Student: The target is a dinitrogenase iron-molybdenum cofactor biosynthesis domain-containing protein from Synergistaceae.

Target sequence: MTIAVAAEGNTGDSKTSDRFARSPWFLLFSEDGRFLKALKTDPSEHGAAAMAVGLLAENGVQVVLAPQLGPNAVTALRQGDIKAYACSAATAQEAVKLYLSGDLERLA

Starting nanobody, numbered sequentially along the chain: QVQLQQSGGGLVQAGGSLRLSCAASGRTSSNAIVGWFRQAPGKEREFVGGINLRGGITTYADSVRGRFTISRDDAKATVYLQMNSLKPEDTAVYYCATLSRLRSGQVIRVYLIWGQGTQVTVSS

Modelled complex:
């Protein structure tokens, strides 16, 4: 099981991104919170949510951390059986810590 | 690299049907994700629907749900967009696109490769 964080940079110290589908990075963590790898994205400005969700599913992602989701992202995540939780944190690693402690609200 | 060749399209009356094709050539990915997009005159390009080729899971924009269906023929490396109950507002240039990946250490750069586009015109 893999956790993805929408992020502004390519390390665990990176700030979480304000948007899911247009995030420049998805940072992948194991279920015990260990950083695995970074996905650099360059999605089209035209409805990248479904493409982003497909990418995350392909990488075994079952949980996404992001501050908010648009309706296209909610639809895509539900169809891909990926849970999403609300998080805006100074770092991606902190977002994962908050998720693992059970402190985050479900977005989808 | 992957190249996408589109075919289909044309002029059809409202209420009619049309099927677009998107054939991949060159190096293909077994994990490819293919999306359909469209751009109407004077508007931004918008997502129509997509398919993850590994599991066959499809996603659709609300404006086309129930009318458009994405399918595939793995032997031909081709993805189809079946468009039913067409409306004049479906008039647009339709594009297929696929995700491609370039690995650099622990960073995987993901980008889109686009087909050439095909015109769909729905007359009232």
């Amino acid at each position: 099981m893999t956790i993805a964080v929408a992020a502004e940079g390519n390390t665990g110290d990176s700030k979480t991104s304000d948007r899911f589908a247009r995030s420049p990075w998805f940072l992948l963590f194991s279920e015990d919170g260990r950083f695995l790898k970074a996905l650099k994205t360059d999605p089209s400005e035209h409805g990248a949510a479904a493409m982003a969700v497909g990418l995350l599913a392909e990488n075994g992602v079952q949980v996404v951390l992001a501050p908010q989701l648009g309706p296209n992202a909610v639809t895509a995540l539900r169809q891909g059986d990926i849970k999403a939780y609300a998080c805006s944190a100074a770092t991606a690693q902190e977002a994962v810590k908050l998720y693992l402690s059970g402190d985050l609200e479900r977005l989808a | 690299q992957v190249q996408l060749q589109q075919s289909g399209g044309g002029l059809v009356q409202a209420g009619g049907s049309l099927r677009l094709s998107c054939a991949a050539s060159g190096r293909t990915s077994s994990n490819a994700i293919v999306g359909w997009f469209r751009q109407a005159p004077g508007k931004e390009r918008e997502f129509v629907g997509g398919i993850n080729l590994r599991g066959g899971i499809t996603t659709y924009a609300d404006s086309v749900r129930g009318r458009f269906t994405i399918s595939r023929d793995d032997a031909k490396a081709t993805v189809y967009l079946q468009m039913n109950s067409l409306k004049p507002e479906d008039t647009a240039v339709y594009y297929c696109a696929t995700l491609s990946r370039l690995r650099s250490g622990q960073v995987i750069r993901v980008y889109l490769i686009w087909g050439q586009g095909t015109q769909v015109t729905v007359s009232s």

Tutor: All the structures and binding outcomes we discuss are computed predictions rather than measurements.

Student: What happens with I33E in the nanobody's CDR1 and I108V in CDR3?

Tutor: The pair is predicted to weaken binding. It puts a charge in place of one isoleucine and shortens another, but neither the mutant nor the starting design has a reliable pose, so no contact explains the result. The starting design remains our template, the best design so far, on which each mutant is built.

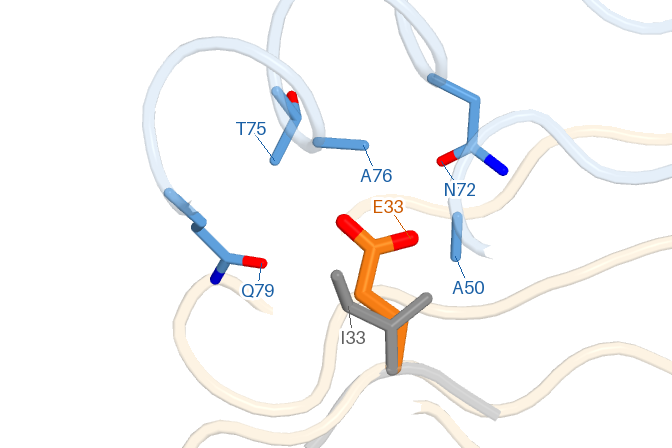
I33E, with the old binder overlaid on the new pose, near target Ala50, Asn72, Thr75, Ala76 and Gln79; close-ups show old side chains in gray, new ones in orange and target residues in blue. Each close-up shows one of several predicted models, with close polar atoms joined by dashes; only those that persist from model to model count as bonds in the text.

Student: And I33R, with A97N and V107E in CDR3?

Tutor: Predicted affinity decreases. Three nonpolar side chains become polar or charged, and the placement on the target stays uncertain, so I can't single out a cause.

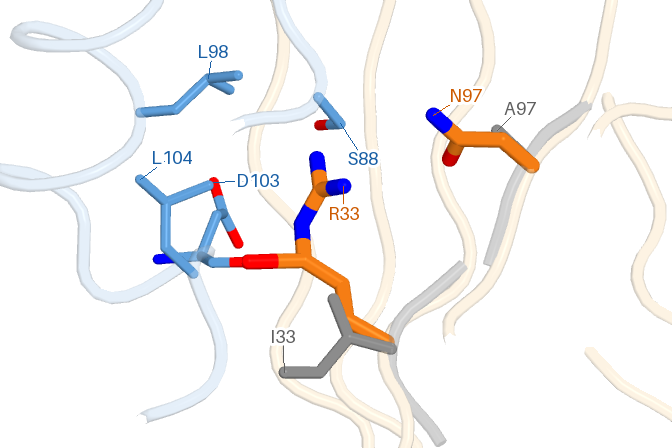
I33R and A97N, with the old binder overlaid on the new pose, alongside target Ser88, Leu98, Asp103 and Leu104.

Student: What about T98I and I108R, both in CDR3?

Tutor: Together they are predicted to impair binding. The loop gains a hydrophobic side chain at one position and trades one for a positive charge at another, without settling into a dependable pose.

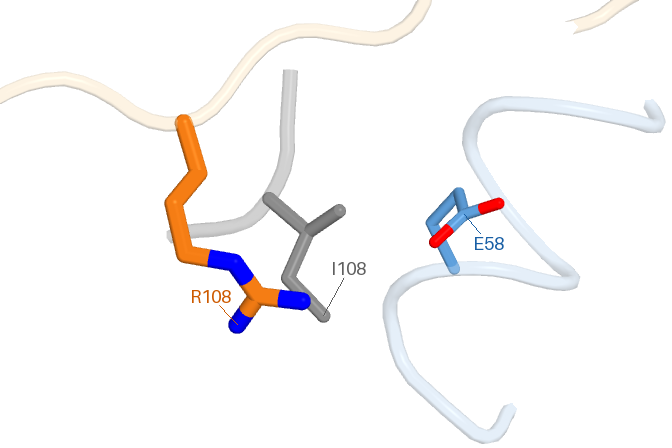
I108R and target Glu58, with the old binder overlaid on the new pose.

Student: How does L99S in CDR3 fare by itself?

Tutor: It is predicted to weaken binding. Serine offers much less nonpolar surface than leucine, which could matter, though there are no trustworthy contacts to test that idea against.

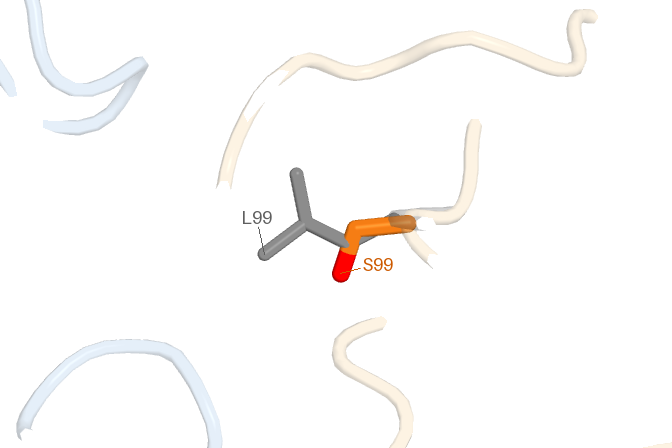
L99S, with the old binder overlaid on the new pose and no target residue close enough to draw.

Student: And V110D, further along that loop?

Tutor: Predicted affinity falls. Aspartate is costly to bury where a valine might pack comfortably, but with the binding geometry unresolved, that is only a guess.

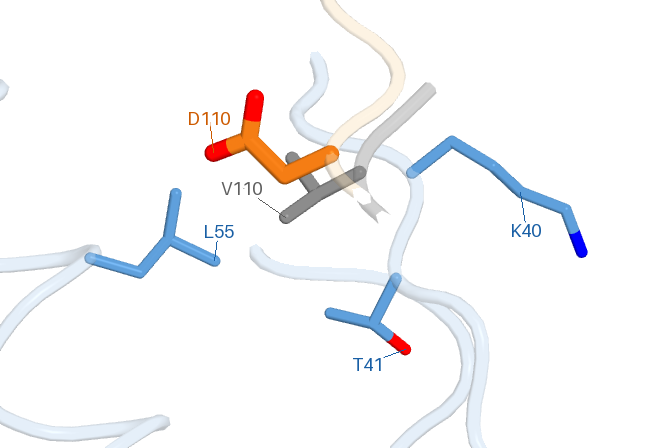
V110D with target Lys40, Thr41 and Leu55.

Student: Suppose it's V110N, together with G35L in CDR1?

Tutor: That combination is predicted to impair binding, again with no clear pose. Neither a charged nor a neutral polar residue has helped at binder position 110, although the added leucine confounds this comparison.

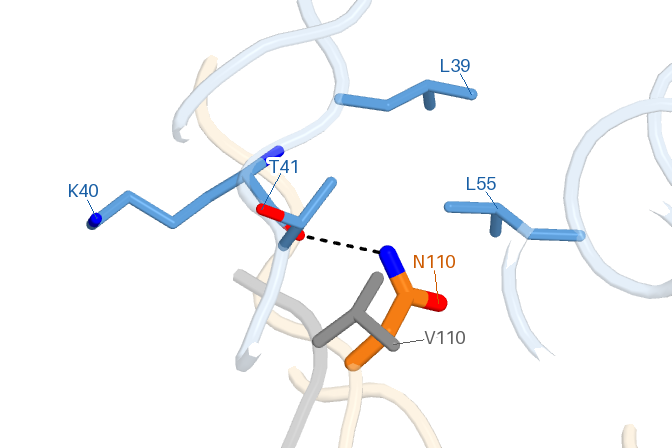
V110N with target Leu39, Lys40, Thr41 and Leu55.

Student: What do L53R in CDR2 and Y111F in CDR3 do?

Tutor: They are predicted to strengthen binding, and a credible pose emerges. The binder's Phe111, which lacks tyrosine's hydroxyl, rests against target Glu45, while its Arg53 makes no consistent contact with the target. I can't divide the credit between them. Both go into the new template.

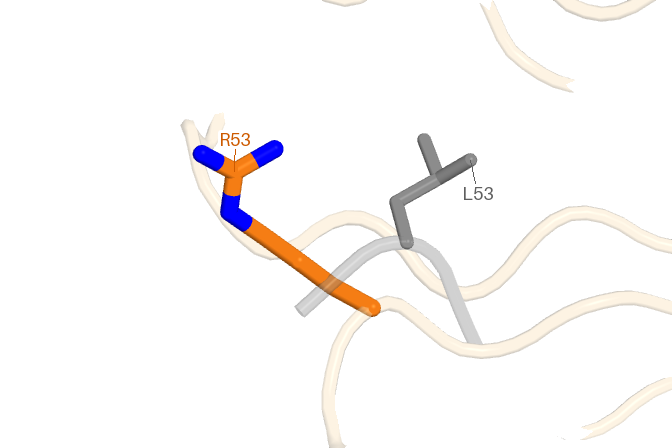
L53R, with no target residue close enough to draw.

Student: On that template, what about G35S in CDR1, R54Q in CDR2 and R101W in CDR3?

Tutor: Predicted affinity decreases sharply, and the pose becomes unreliable. In the template, binder Gly35 grazes target Met51, binder Arg54 packs against target Ala57 and hydrogen-bonds to its backbone, and binder Arg101 forms a salt bridge with target Glu58. Tryptophan cannot replace that charge pairing, which plausibly contributes, but the other mutations may matter too.

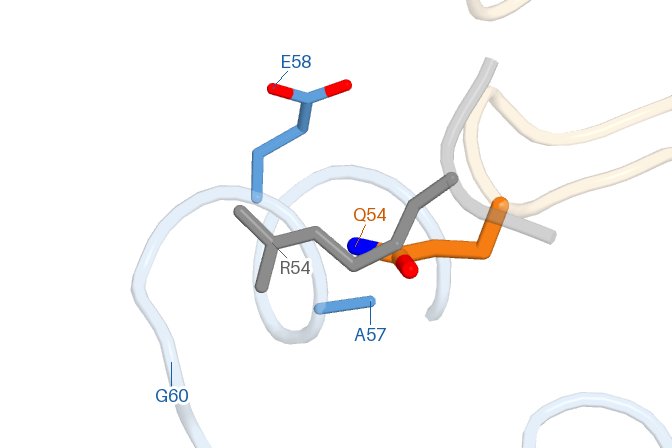
R54Q with target Ala57, Glu58 and Gly60.

Student: And N31R in CDR1, N52S in CDR2 and I108S in CDR3?

Tutor: These are predicted to weaken binding greatly, leaving no dependable pose. In the template, binder Asn31 has no stable contact and Asn52 only brushes target Gly54. Binder Ile108 does more, packing against target Lys37 and Leu39 and making backbone hydrogen bonds with Ala38 and Lys40, like a strand joining a sheet. Serine may support that arrangement poorly, though it isn't tested alone.

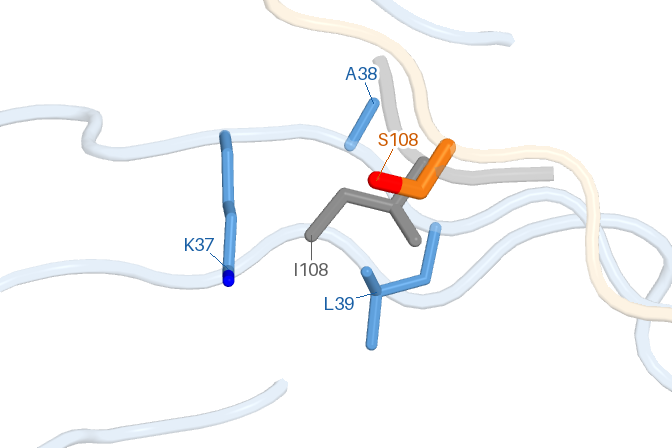
I108S with target Lys37, Ala38 and Leu39.

Student: What does I108V do alone?

Tutor: It is predicted to improve binding, and it joins the template. Binder Val108 keeps the backbone bonds to target Ala38 and Lys40 and the packing against Leu39, giving up the Lys37 contact. Valine is branched like isoleucine and suits a strand, so it may preserve the pairing with a neater fit. Its earlier appearance came with I33E on a different template, which shows how little a combined mutant says about each part.

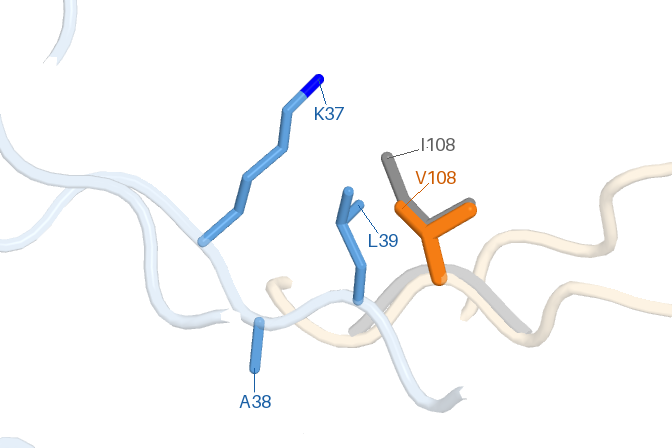
I108V with target Lys37, Ala38 and Leu39.

Student: How about T59I in CDR2 with V107Y in CDR3?

Tutor: Predicted affinity drops steeply. Binder Ile59 keeps threonine's contact with target Ala50 and adds Val53, Ala76 and Gln79, while binder Tyr107 extends from target Trp25 to Ala38 and Lys40. The binder's Tyr60 gains a backbone hydrogen bond to target Gln79, and its Leu99 reaches target Leu55. However, binder Gln106 loses its hydrogen bonds to the backbone of target Leu36 and Ala38. The extra bulk may be disturbing the strand pairing.

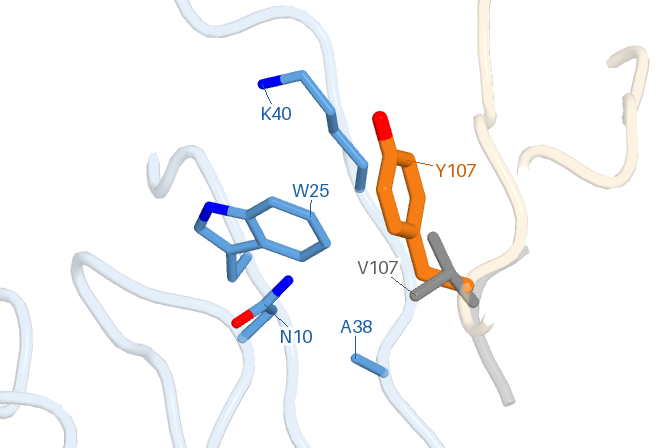
V107Y with target Asn10, Trp25, Ala38 and Lys40.

Student: And V108F with F111L?

Tutor: They are predicted to impair binding severely. Binder Phe108 keeps valine's contacts and adds target Lys37, while Leu111 loses the light touch on target Glu45. Binder Leu99 again meets target Leu55, but the salt bridge from binder Arg101 to target Glu58 disappears, as does binder Leu112's packing against target Met51. Those losses suggest that CDR3 sits less well against the target's helix.

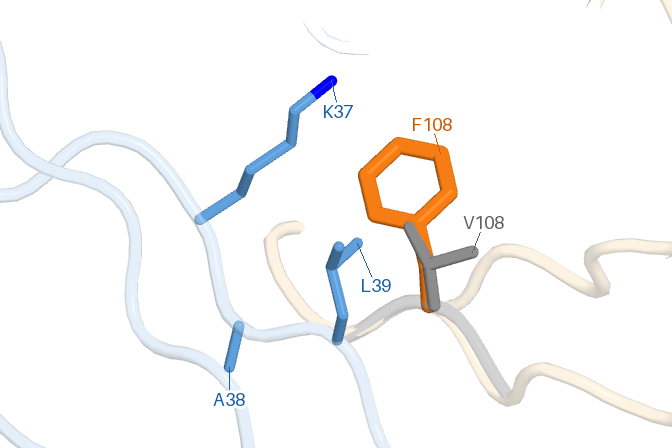
V108F with target Lys37, Ala38 and Leu39.

Student: What about I33V, with I57L in CDR2?

Tutor: A large decrease in affinity is predicted. Binder Ile33 lies against Met51, Gly54 and Glu58 on the target's helix, and valine no longer reaches Glu58. Binder position 57 remains marginal, skimming target Gln79 and now Gly80. Once more, binder Leu99 gains target Leu55 while binder Leu112 loses target Met51.

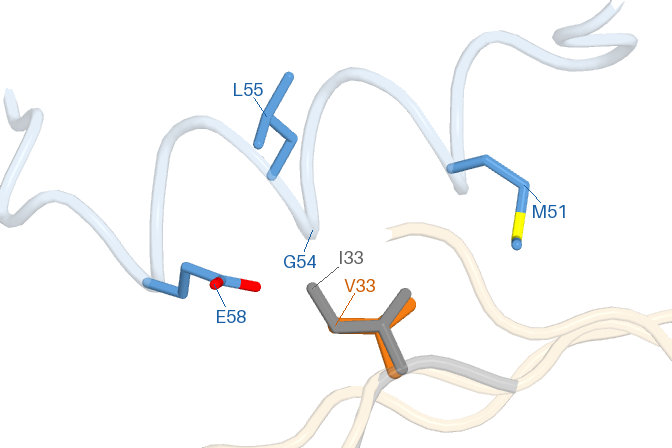
I33V, from the mutant with I57L, beside target Met51, Gly54, Leu55 and Glu58.

Student: And I33V paired with Q106V in CDR3?

Tutor: This too is predicted to weaken binding greatly. Here binder Val33 keeps isoleucine's partners, yet binder Leu112 still leaves target Met51. Binder Val106 retains the backbone bond with target Ala38, but loses glutamine's packing against Phe35 and its hydrogen bond to the Leu36 backbone. This mutant can't separate the two effects.

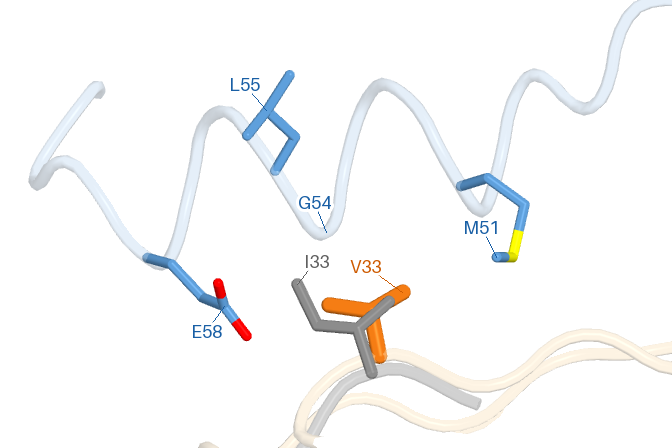
I33V, from the mutant with Q106V, beside target Met51, Gly54, Leu55 and Glu58.

Student: What does I33V do with nothing else changed?

Tutor: Predicted affinity decreases sharply, so this mutation could account for both preceding results. Binder Val33 touches target Met51 and Gly54 but not Glu58, and binder Leu99 picks up target Leu55. What all three Val33 mutants share is the loss of binder Leu112's contact with target Met51. I infer that isoleucine's extra carbon helps seat the helix against both CDR1 and CDR3.

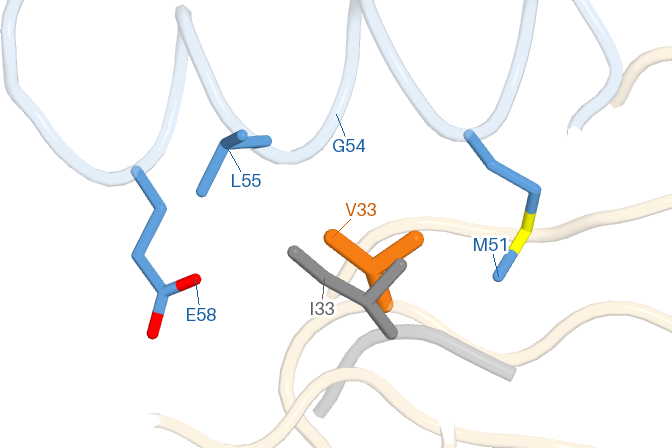
I33V alone, beside target Met51, Gly54, Leu55 and Glu58.

Student: How do G35S and T59R fare?

Tutor: They are predicted to impair binding heavily, and no reliable pose remains. In the template, binder Gly35 sits at the edge of target Met51 and binder Thr59 rests against target Ala50. Both replacements are larger and might crowd the helix. Both Ser35 mutants lose the pose, but each carries other changes.

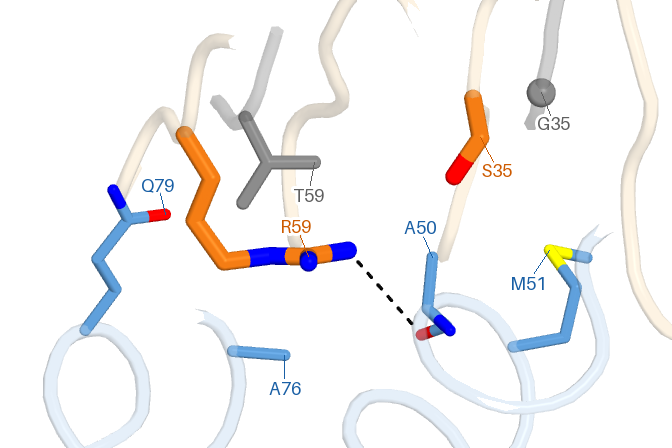
T59R and G35S with target Ala50, Met51, Ala76 and Gln79.

Student: What about V34Y in CDR1 with F111Y?

Tutor: Predicted affinity is much lower, and the contacts don't explain it. Before and after, binder position 34 only brushes target Met51, and position 111 only brushes target Glu45. Position 34 normally points into a nanobody's core, so tyrosine might strain the fold, but the restored hydroxyl at 111 could also contribute.

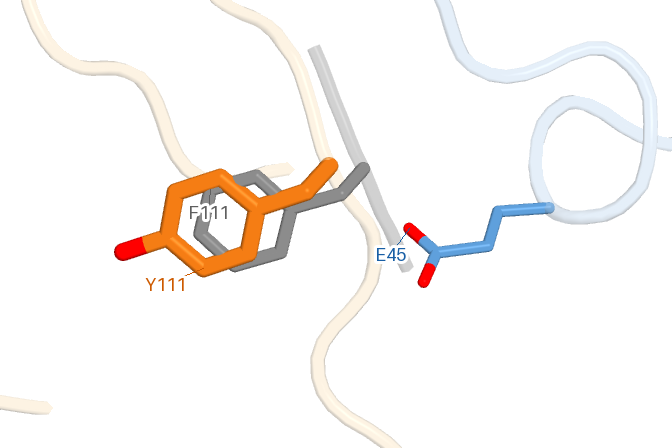
F111Y with target Glu45.

Student: And Q106V, F111K and L112Y, all in CDR3?

Tutor: This set is predicted to strengthen binding and becomes the template. Binder Tyr112 packs against target Glu45 and Met51, as leucine does, perhaps covering them better with its broad ring. Binder Val106 gives up the hydrogen bond to target Leu36 but keeps the Phe35 packing and the Ala38 backbone bond. Binder Lys111 has no steady partner, so I can't claim a salt bridge. Binder Leu99 gains target Leu55, this time with position 112 still on Met51. No single mutation can be credited.

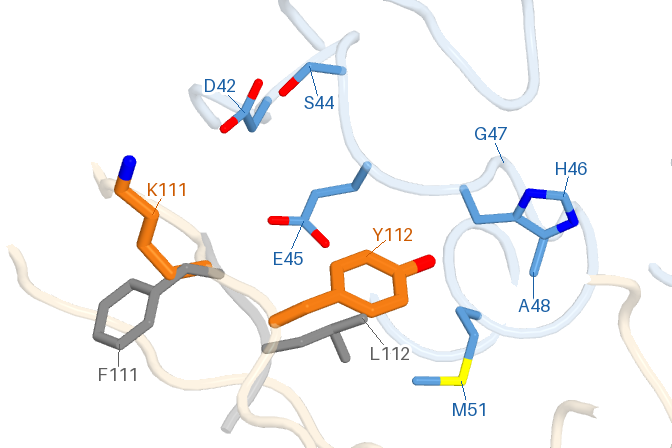
L112Y and F111K with target Asp42, Ser44, Glu45, His46, Gly47, Ala48 and Met51.

Student: What happens with I33F and V108W?

Tutor: They are predicted to weaken binding by a wide margin. Binder Phe33 keeps target Met51 and Gly54, trades Leu55 for Glu58, and makes a backbone hydrogen bond to Glu58. Binder Trp108 keeps valine's contacts and adds target Lys37. Binder Val110 gains packing against target Lys40, and binder Arg103 no longer sits near the like charge of target Lys37. These mostly favorable-looking changes don't explain the drop, though the large rings may fit poorly.

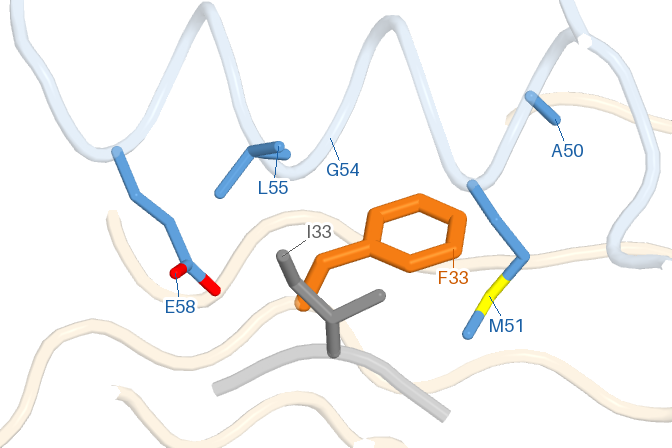
I33F with target Ala50, Met51, Gly54, Leu55 and Glu58.

Student: Which design is best overall?

Tutor: The one carrying L53R, Q106V, I108V, F111K and L112Y. Its predicted binding is far stronger than the starting design's, and its modelled interface is confident.

Final sequence: QVQLQQSGGGLVQAGGSLRLSCAASGRTSSNAIVGWFRQAPGKEREFVGGINRRGGITTYADSVRGRFTISRDDAKATVYLQMNSLKPEDTAVYYCATLSRLRSGVVVRVKYIWGQGTQVTVSS

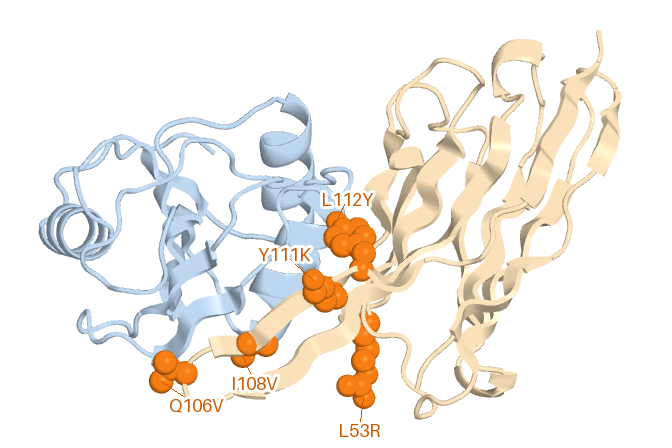
The whole final complex, with the target in pale blue, the binder in pale orange and side chains that differ from the start as orange spheres.

Student: So what does this target want from a binder?

Tutor: The predictions favor a CDR3 that lies along the target's strand, with binder Val106, Val108 and Val110 making backbone hydrogen bonds to target Ala38 and Lys40. Compact, branched side chains suit this stretch: binder Val106 packs against target Phe35, Val107 against Trp25, Val108 against Leu39 and Val110 against Leu55.

On the target's helix, they favor hydrophobic cover for Met51 and Leu55 from binder Ile33 and Leu99, with binder Tyr112 spanning target Met51 and Glu45. Binder Arg101 supplies a positive charge for target Glu58, and binder Thr59 rests against target Gln79. The framework also takes part, though no mutant tests it. Its Phe37 and Phe47 between them cover target His46, Ala48 and Ala50, its Arg45 and Glu46 make backbone hydrogen bonds to target His46, and its Trp114 hydrogen-bonds to target Glu45.

The clearest things to avoid are shortening binder Ile33 and making Leu99 or Val110 polar. Aromatics at binder positions 33, 34, 107 and 108, and larger residues at 35 and 59, also fare poorly, though only in combinations. Above all, the predictions favor keeping the strand pairing, the Met51 packing and the Glu58 salt bridge together over simply adding contacts.